# Designing a minibinder against an Arthrobacter DUF4440 protein

The target is a DUF4440 domain-containing protein from Arthrobacter, possibly just one domain of it.

Target sequence: MPNPSSAELAAIIKTAVEDRNGTVLDNPSAPRLEDGQTTAACRAKRARDLPVVVRSKAGFRSKGFWYTDFSTKITVESVEVTGPTASVHFKELTEEHQASAANGPSKVPSGYSVSETATFRASADGWQLDSIAPSAPGGLLPMSIVKG

Starting 75-residue binder: MDEVEVVVAIDENGTPRLWFPQSDDPDELEQAIKDLDGEIIPFKIKASDPEKMKRKLKKKYPEVLEAYEFYLARR

Predicted starting complex, target first:
Amino acid sequence: MPNPSSAELAAIIKTAVEDRNGTVLDNPSAPRLEDGQTTAACRAKRARDLPVVVRSKAGFRSKGFWYTDFSTKITVESVEVTGPTASVHFKELTEEHQASAANGPSKVPSGYSVSETATFRASADGWQLDSIAPSAPGGLLPMSIVKG
Amino acid sequence: MDEVEVVVAIDENGTPRLWFPQSDDPDELEQAIKDLDGEIIPFKIKASDPEKMKRKLKKKYPEVLEAYEFYLARR
Repeated sequence: MPNPSSAELAAIIKTAVEDRNGTVLDNPSAPRLEDGQTTAACRAKRARDLPVVVRSKAGFRSKGFWYTDFSTKITVESVEVTGPTASVHFKELTEEHQASAANGPSKVPSGYSVSETATFRASADGWQLDSIAPSAPGGLLPMSIVKG
Repeated sequence: MDEVEVVVAIDENGTPRLWFPQSDDPDELEQAIKDLDGEIIPFKIKASDPEKMKRKLKKKYPEVLEAYEFYLARR
């Protein structure tokens, strides 16, 4: 059974979060995670989330606001490996760059933090990201985190 | 009594950022900022309602006021 490094799992998580936020940009970026780094269930969730994000962006744009960039830092709090699965608790700290029709690009970023849990499954090619979700999903969530 | 709270974080260059807690524990946000970037100095700002918060931000940190209005529009 492969023994995952915390750094390997953290790098996958950071890229996944950056890909998630890339869908929220006014000019969305292509995902950087490779298919081999995610399970089919993970990719299916991303596919289901995308139309929700597109609608949310359109609503925000109609109010004269949009996102132009994100910058993310990840802090791993714990890693728990049980057989072919791993669970990673982490904090996400994301700076948001936005613009408005009234004032153009914002002069300062805003940001959020959220505590999240990532799950991984072992495969022949290494550890695959299976899911990321907020640890306490009842709060006010960023646009990129789709409930459900 | 709809008290509101934000965190203004000032980096080494004096650039303010507006951060929003995602939990009921605003100290968790301040600690998370410090844990990720020890160069940022966070300040908590409280107000009894969003209109008073706008007035406080306009007075003390006017450069973050639009970010707060952005947050309110998102809600």

The target's site spans strands that include K91, L93 and S110–S115, loops around P109 and L140, and helical F60 and K63. All structures and changes in binding here are computed, not measured. Each step mutates the best design so far and is compared with it. Initially that is the starting binder, which cannot be placed reliably on the target.

## Strand 2 and the helices

Problem 1. The binder's R17 lies in strand 2, and A67 and Y71 in helix 3, all without known contacts. What do R17→L, A67→Q and Y71→R do together?

Solution. The variant is predicted to bind more weakly and is dropped. Its placement is also uncertain, so no contacts explain the result.

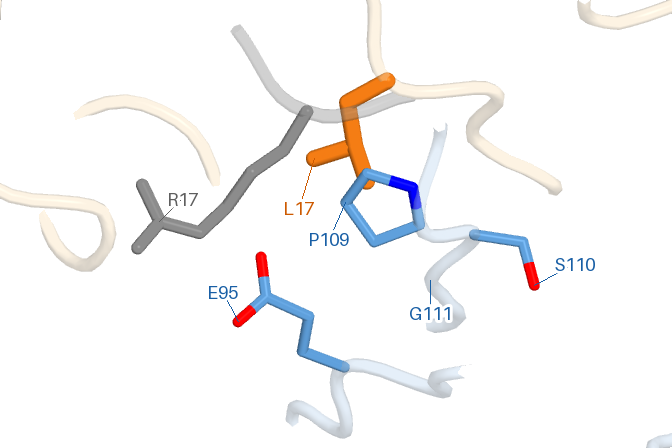
R17→L near target E95 and P109, with the old side chain gray, the new one orange and target residues blue. In every panel, a dashed line is a polar contact in that particular model; a bond that most other predictions lack is treated as absent in the text.

Problem 2. What happens with Y71→F alone, which removes a hydroxyl from helix 3?

Solution. Predicted binding is about the same, and the starting design stays. F71 rests against target L140, a reasonable hydrophobic pairing that brings no evident gain.

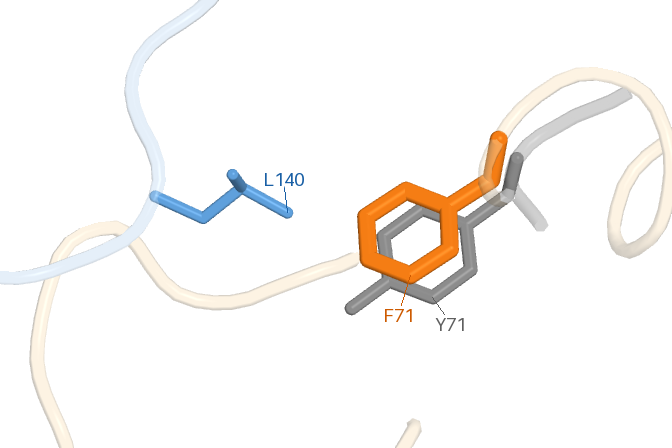
Y71→F beside target L140.

Problem 3. Binder D35 and L36, in helix 1, have no established partners. How do D35→E and L36→Y fare?

Solution. The pair is predicted to bind about as tightly and is not kept. Y36 meets target K73 and L93, while E35 finds no steady partner.

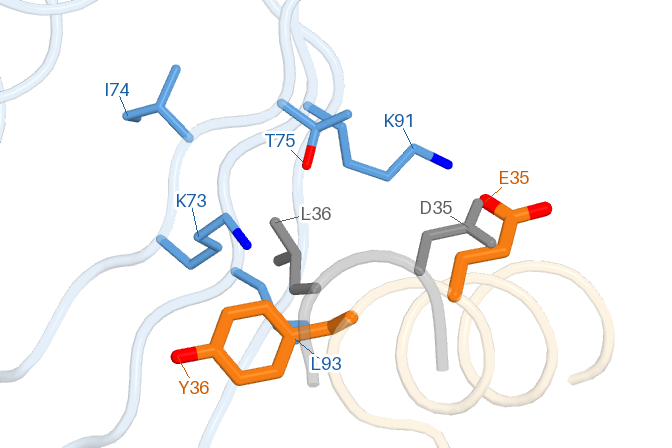
L36→Y and D35→E near target K73, K91 and L93.

Problem 4. Again without known contacts to go on, what follows from R17→S in strand 2, D24→N in the next loop and F70→I in helix 3?

Solution. This design is predicted to bind more tightly and becomes the best so far. S17 sits against target P109, I70 nestles among target F60, F65 and Q98, and N24 makes no steady contact. The smaller side chains may fit more easily, but no single mutation can be credited.

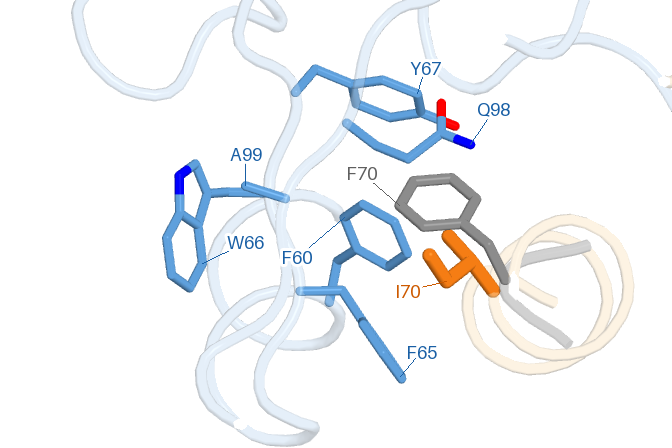
F70→I near target F60, F65 and Q98.

Problem 5. Binder S17 touches target P109. What does the longer side chain of S17→Q do?

Solution. Weaker binding is predicted, so serine stays. The binder no longer has a dependable position, which suggests that space beside target P109 may be limited.

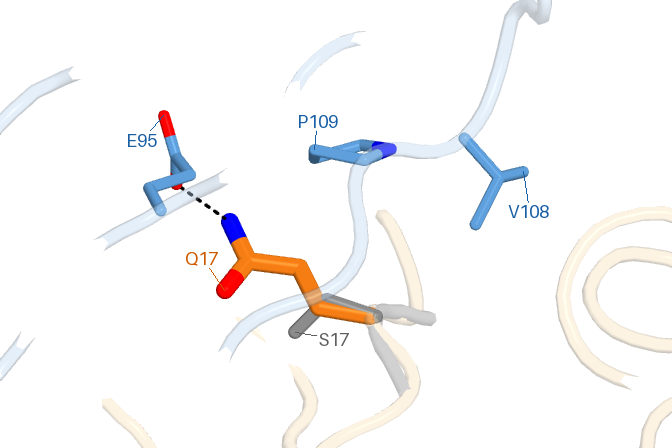
S17→Q near target E95, V108 and P109.

Problem 6. Binder I70 contacts target F60, F65 and Q98. What is the effect of I70→K?

Solution. The variant is predicted to bind more weakly and is set aside. K70 keeps the same neighbors, but probably pays for bringing a charge into a largely aromatic patch. Binder F20 gains a backbone hydrogen bond with target S113, while contacts with target S110 and N103 are lost.

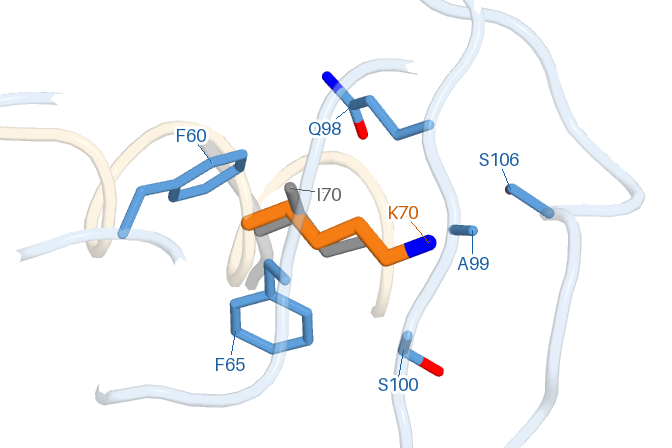
I70→K near target F60, F65 and Q98.

## The loop and helix 1

Problem 7. Binder S23, in the loop, grazes target S113, and A32, in helix 1, touches target L93. How do S23→Y and A32→R change binding?

Solution. Little change is predicted, and neither is kept. Y23 spreads across target Y112, V114 and L140–P142, and R32 reaches target K91 and L93. However, binder Q22 loses its contacts with target Y112 and S113 and its hydrogen bond to the L140 backbone, so gains and losses may cancel.

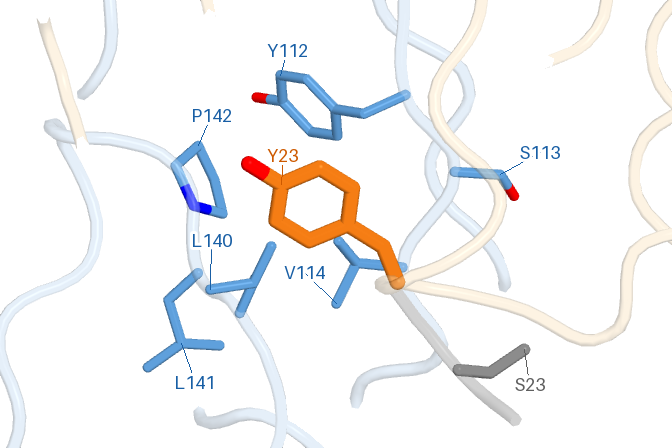
S23→Y near target Y112, V114 and L140–P142.

## Helix 3 and strand 2

Problem 8. In helix 3, binder E66 hydrogen-bonds to target S100 and N103 and lies against the latter. What does E66→N do?

Solution. The mutant is predicted to bind more weakly and is discarded. It cannot be positioned with confidence. Shorter and uncharged, asparagine may be unable to reproduce glutamate's hydrogen bonds.

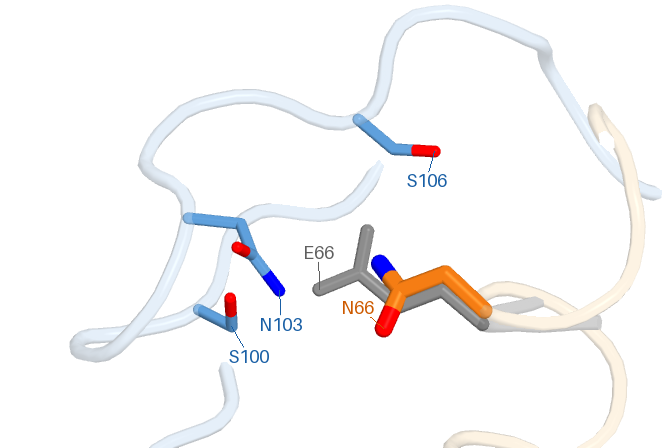
E66→N near target S100, N103 and S106.

Problem 9. E66→Q removes the charge facing target S100 and N103 but keeps the length. How does it fare?

Solution. Predicted binding is weaker, and E66 remains. Q66 hydrogen-bonds to target N103 and S106 but not S100, and binder N24 gains a bond to target S113. Together with step 8, this suggests that the carboxylate, a strong hydrogen-bond acceptor, matters beyond length alone.

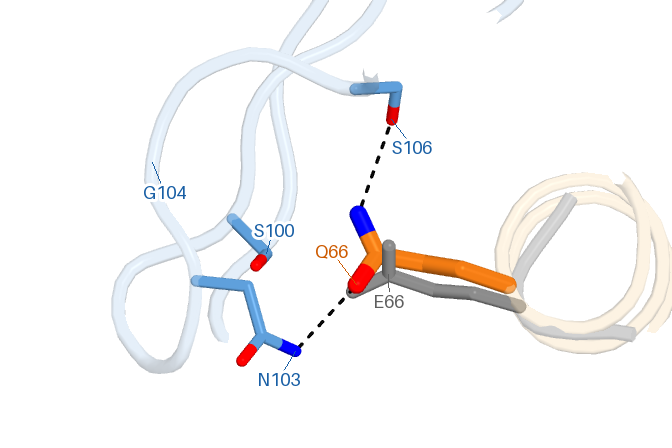
E66→Q near target S100, N103 and S106.

Problem 10. Binder W19, in strand 2, covers target L93, T94, E95, G111 and Y112. What comes of W19→F?

Solution. Phenylalanine is predicted to bind more weakly, so tryptophan stays. The modelled placement becomes uncertain, plausibly because the smaller ring covers too little of the target's sheet.

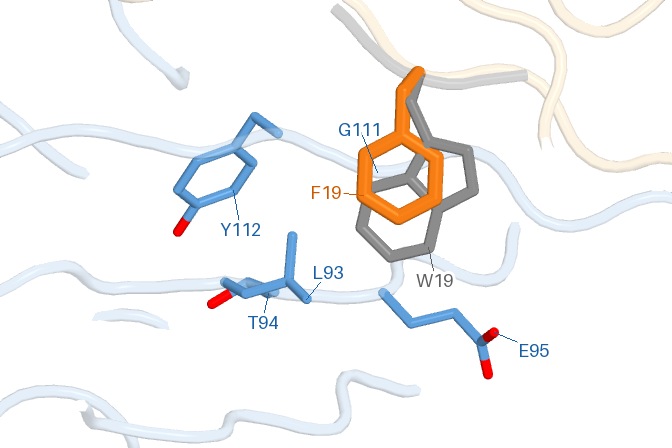
W19→F near target L93–E95, G111 and Y112.

Problem 11. Binder S17 touches target P109, while A73, in helix 3, contacts target F65 and hydrogen-bonds through its backbone to target K63. What do S17→L and A73→M do?

Solution. The pair is predicted to weaken binding and is dropped. No reliable arrangement emerges. Crowding at position 17 would agree with step 5, but either mutation could be responsible.

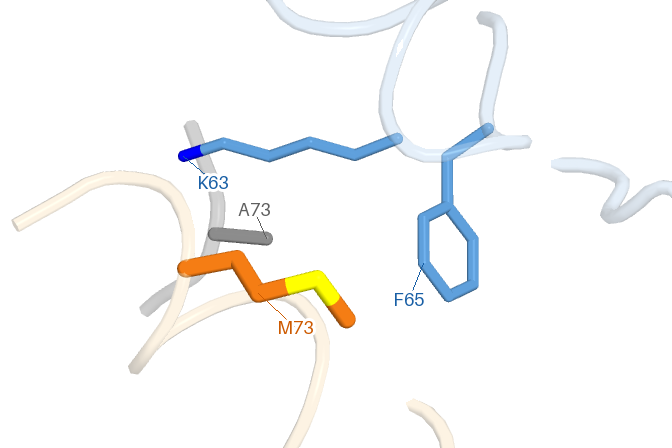
A73→M near target K63 and F65.

## The loop and its neighbors

Problem 12. Binder S23 only brushes target S113, as does E63, in helix 3, with target V108. What follows from S23→N and E63→P?

Solution. The design is predicted to bind far more tightly and becomes the best so far. N23 contacts target V114, S115 and G138 and hydrogen-bonds to the backbone of S115 and A136, while P63 still only skims target V108. Binder F20 and N24 gain hydrogen bonds with target S113, although the salt bridge from binder R74 to target E96 is lost. The loop's new bonds are a plausible cause, but proline might also help by stiffening the binder, and the effects cannot be separated.

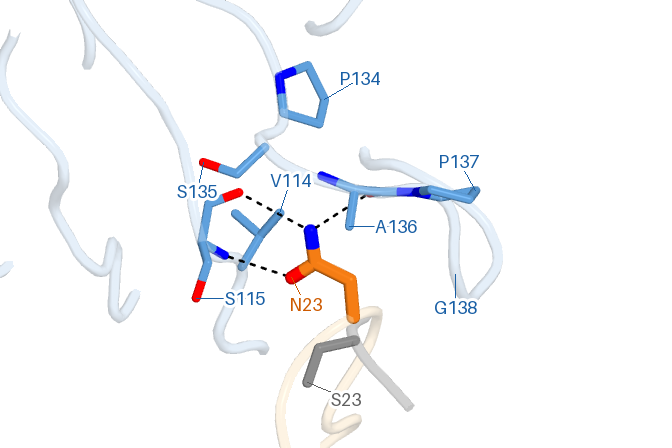
S23→N near target V114, S115, A136 and G138.

Problem 13. Binder Q22, in the loop, lies against target Y112, S113 and V114 and hydrogen-bonds to the L140 backbone. What does the similarly shaped Q22→E do?

Solution. Far weaker binding is predicted, and glutamine is retained. E22 touches target Y112, V114 and L140 but loses the hydrogen bond. Glutamate cannot donate to a backbone carbonyl, and its charge probably suits these nonpolar neighbors poorly. A restored salt bridge from binder R74 to target E96 does not compensate.

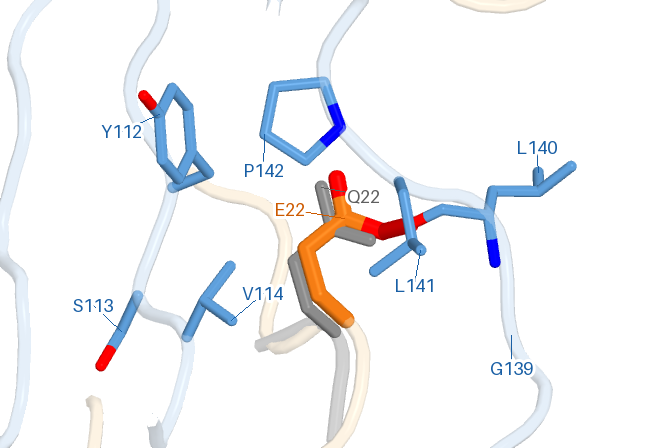
Q22→E near target Y112, V114 and L140.

Problem 14. Binder A32, in helix 1, touches target L93. What happens with A32→Q?

Solution. The variant is predicted to bind more tightly and is carried forward. Q32 keeps target L93, reaches K91 and hydrogen-bonds to S113, whose backbone also gains a bond from binder N24. Glutamine seems to combine useful reach with a polar tip. Arginine in step 7, alongside another mutation, reached the same pair without that bond.

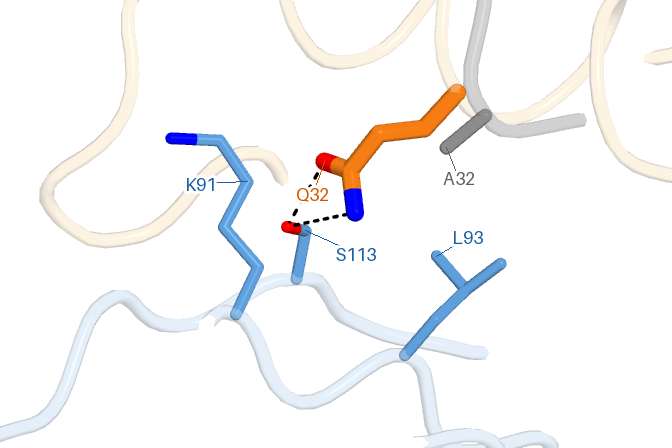
A32→Q near target K91, L93 and S113.

Problem 15. Binder W19 covers target L93–E95, G111 and Y112, N24 hydrogen-bonds to target S113 and S115, and L29, in helix 1, grazes target L93 and S113. How do W19→S, N24→T and L29→H fare?

Solution. This combination is predicted to bind far more weakly and is not kept. S19 touches only target G111, T24 bonds to target S115 but not S113, and H29 gains a bond to S113. Losing the large ring probably contributes, given step 10, though the other mutations may too.

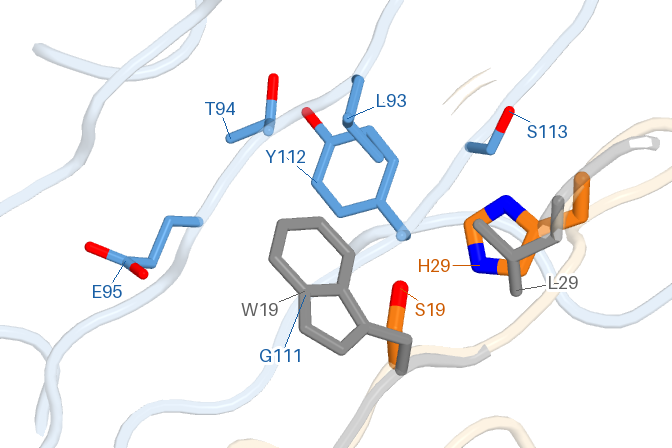
W19→S and L29→H near target L93, G111, Y112 and S113.

## Along helix 3

Problem 16. Binder V64 touches target V108, and E66 bonds to target S100 and N103. Binder R74 contacts target F60 and L140 and hydrogen-bonds to the L140 and L141 backbone. What do V64→W, E66→H and R74→L do?

Solution. Binding is predicted to be far weaker, and the mutations are dropped. No trustworthy placement remains. Removing two hydrogen-bonding side chains while adding bulk could explain this, but their shares are unknown.

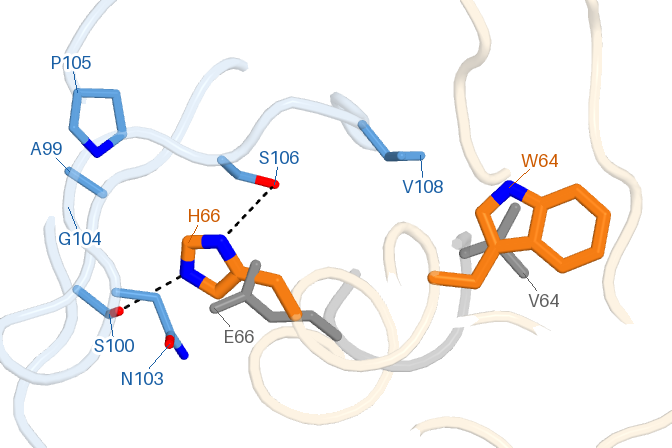
E66→H and V64→W near target S100, N103 and V108.

## The whole interface

The best design overall comes from step 14 and carries R17→S, S23→N, D24→N, A32→Q, E63→P and F70→I. It has a confidently modelled interface and is predicted to bind far more tightly than the start.

Final sequence: MDEVEVVVAIDENGTPSLWFPQNNDPDELEQQIKDLDGEIIPFKIKASDPEKMKRKLKKKYPPVLEAYEIYLARR

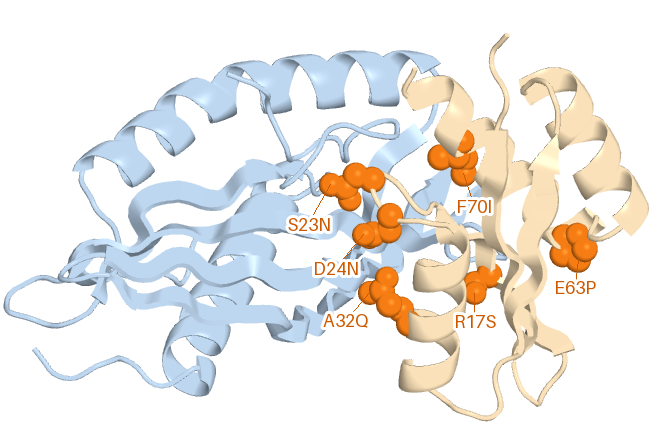
The final complex, with the target pale blue, the binder pale orange and side chains that differ from the start as orange spheres.

The predictions favor a binder strand whose L18 and F20 pair backbone to backbone with target P109, G111 and S113. On that strand they prefer a small serine at 17 and a broad tryptophan at 19. In the loop, they favor neutral amides: Q22 for the target's L140 backbone and, with less direct evidence, N23 and N24 for target S113, S115 and A136.

In helix 1, Q32 is favored against target K91, L93 and S113, near a salt bridge from binder E28 to that lysine. In helix 3, the models prefer a carboxylate at 66 for target S100 and N103, and isoleucine at 70 beside target F60 and F65. Binder R74 bonds to the target's L140 loop, though it was never changed alone.

The changes to avoid, by these predictions, are glutamine at 17, a smaller side chain at 19, a negative charge at 22, an amide at 66 and lysine at 70.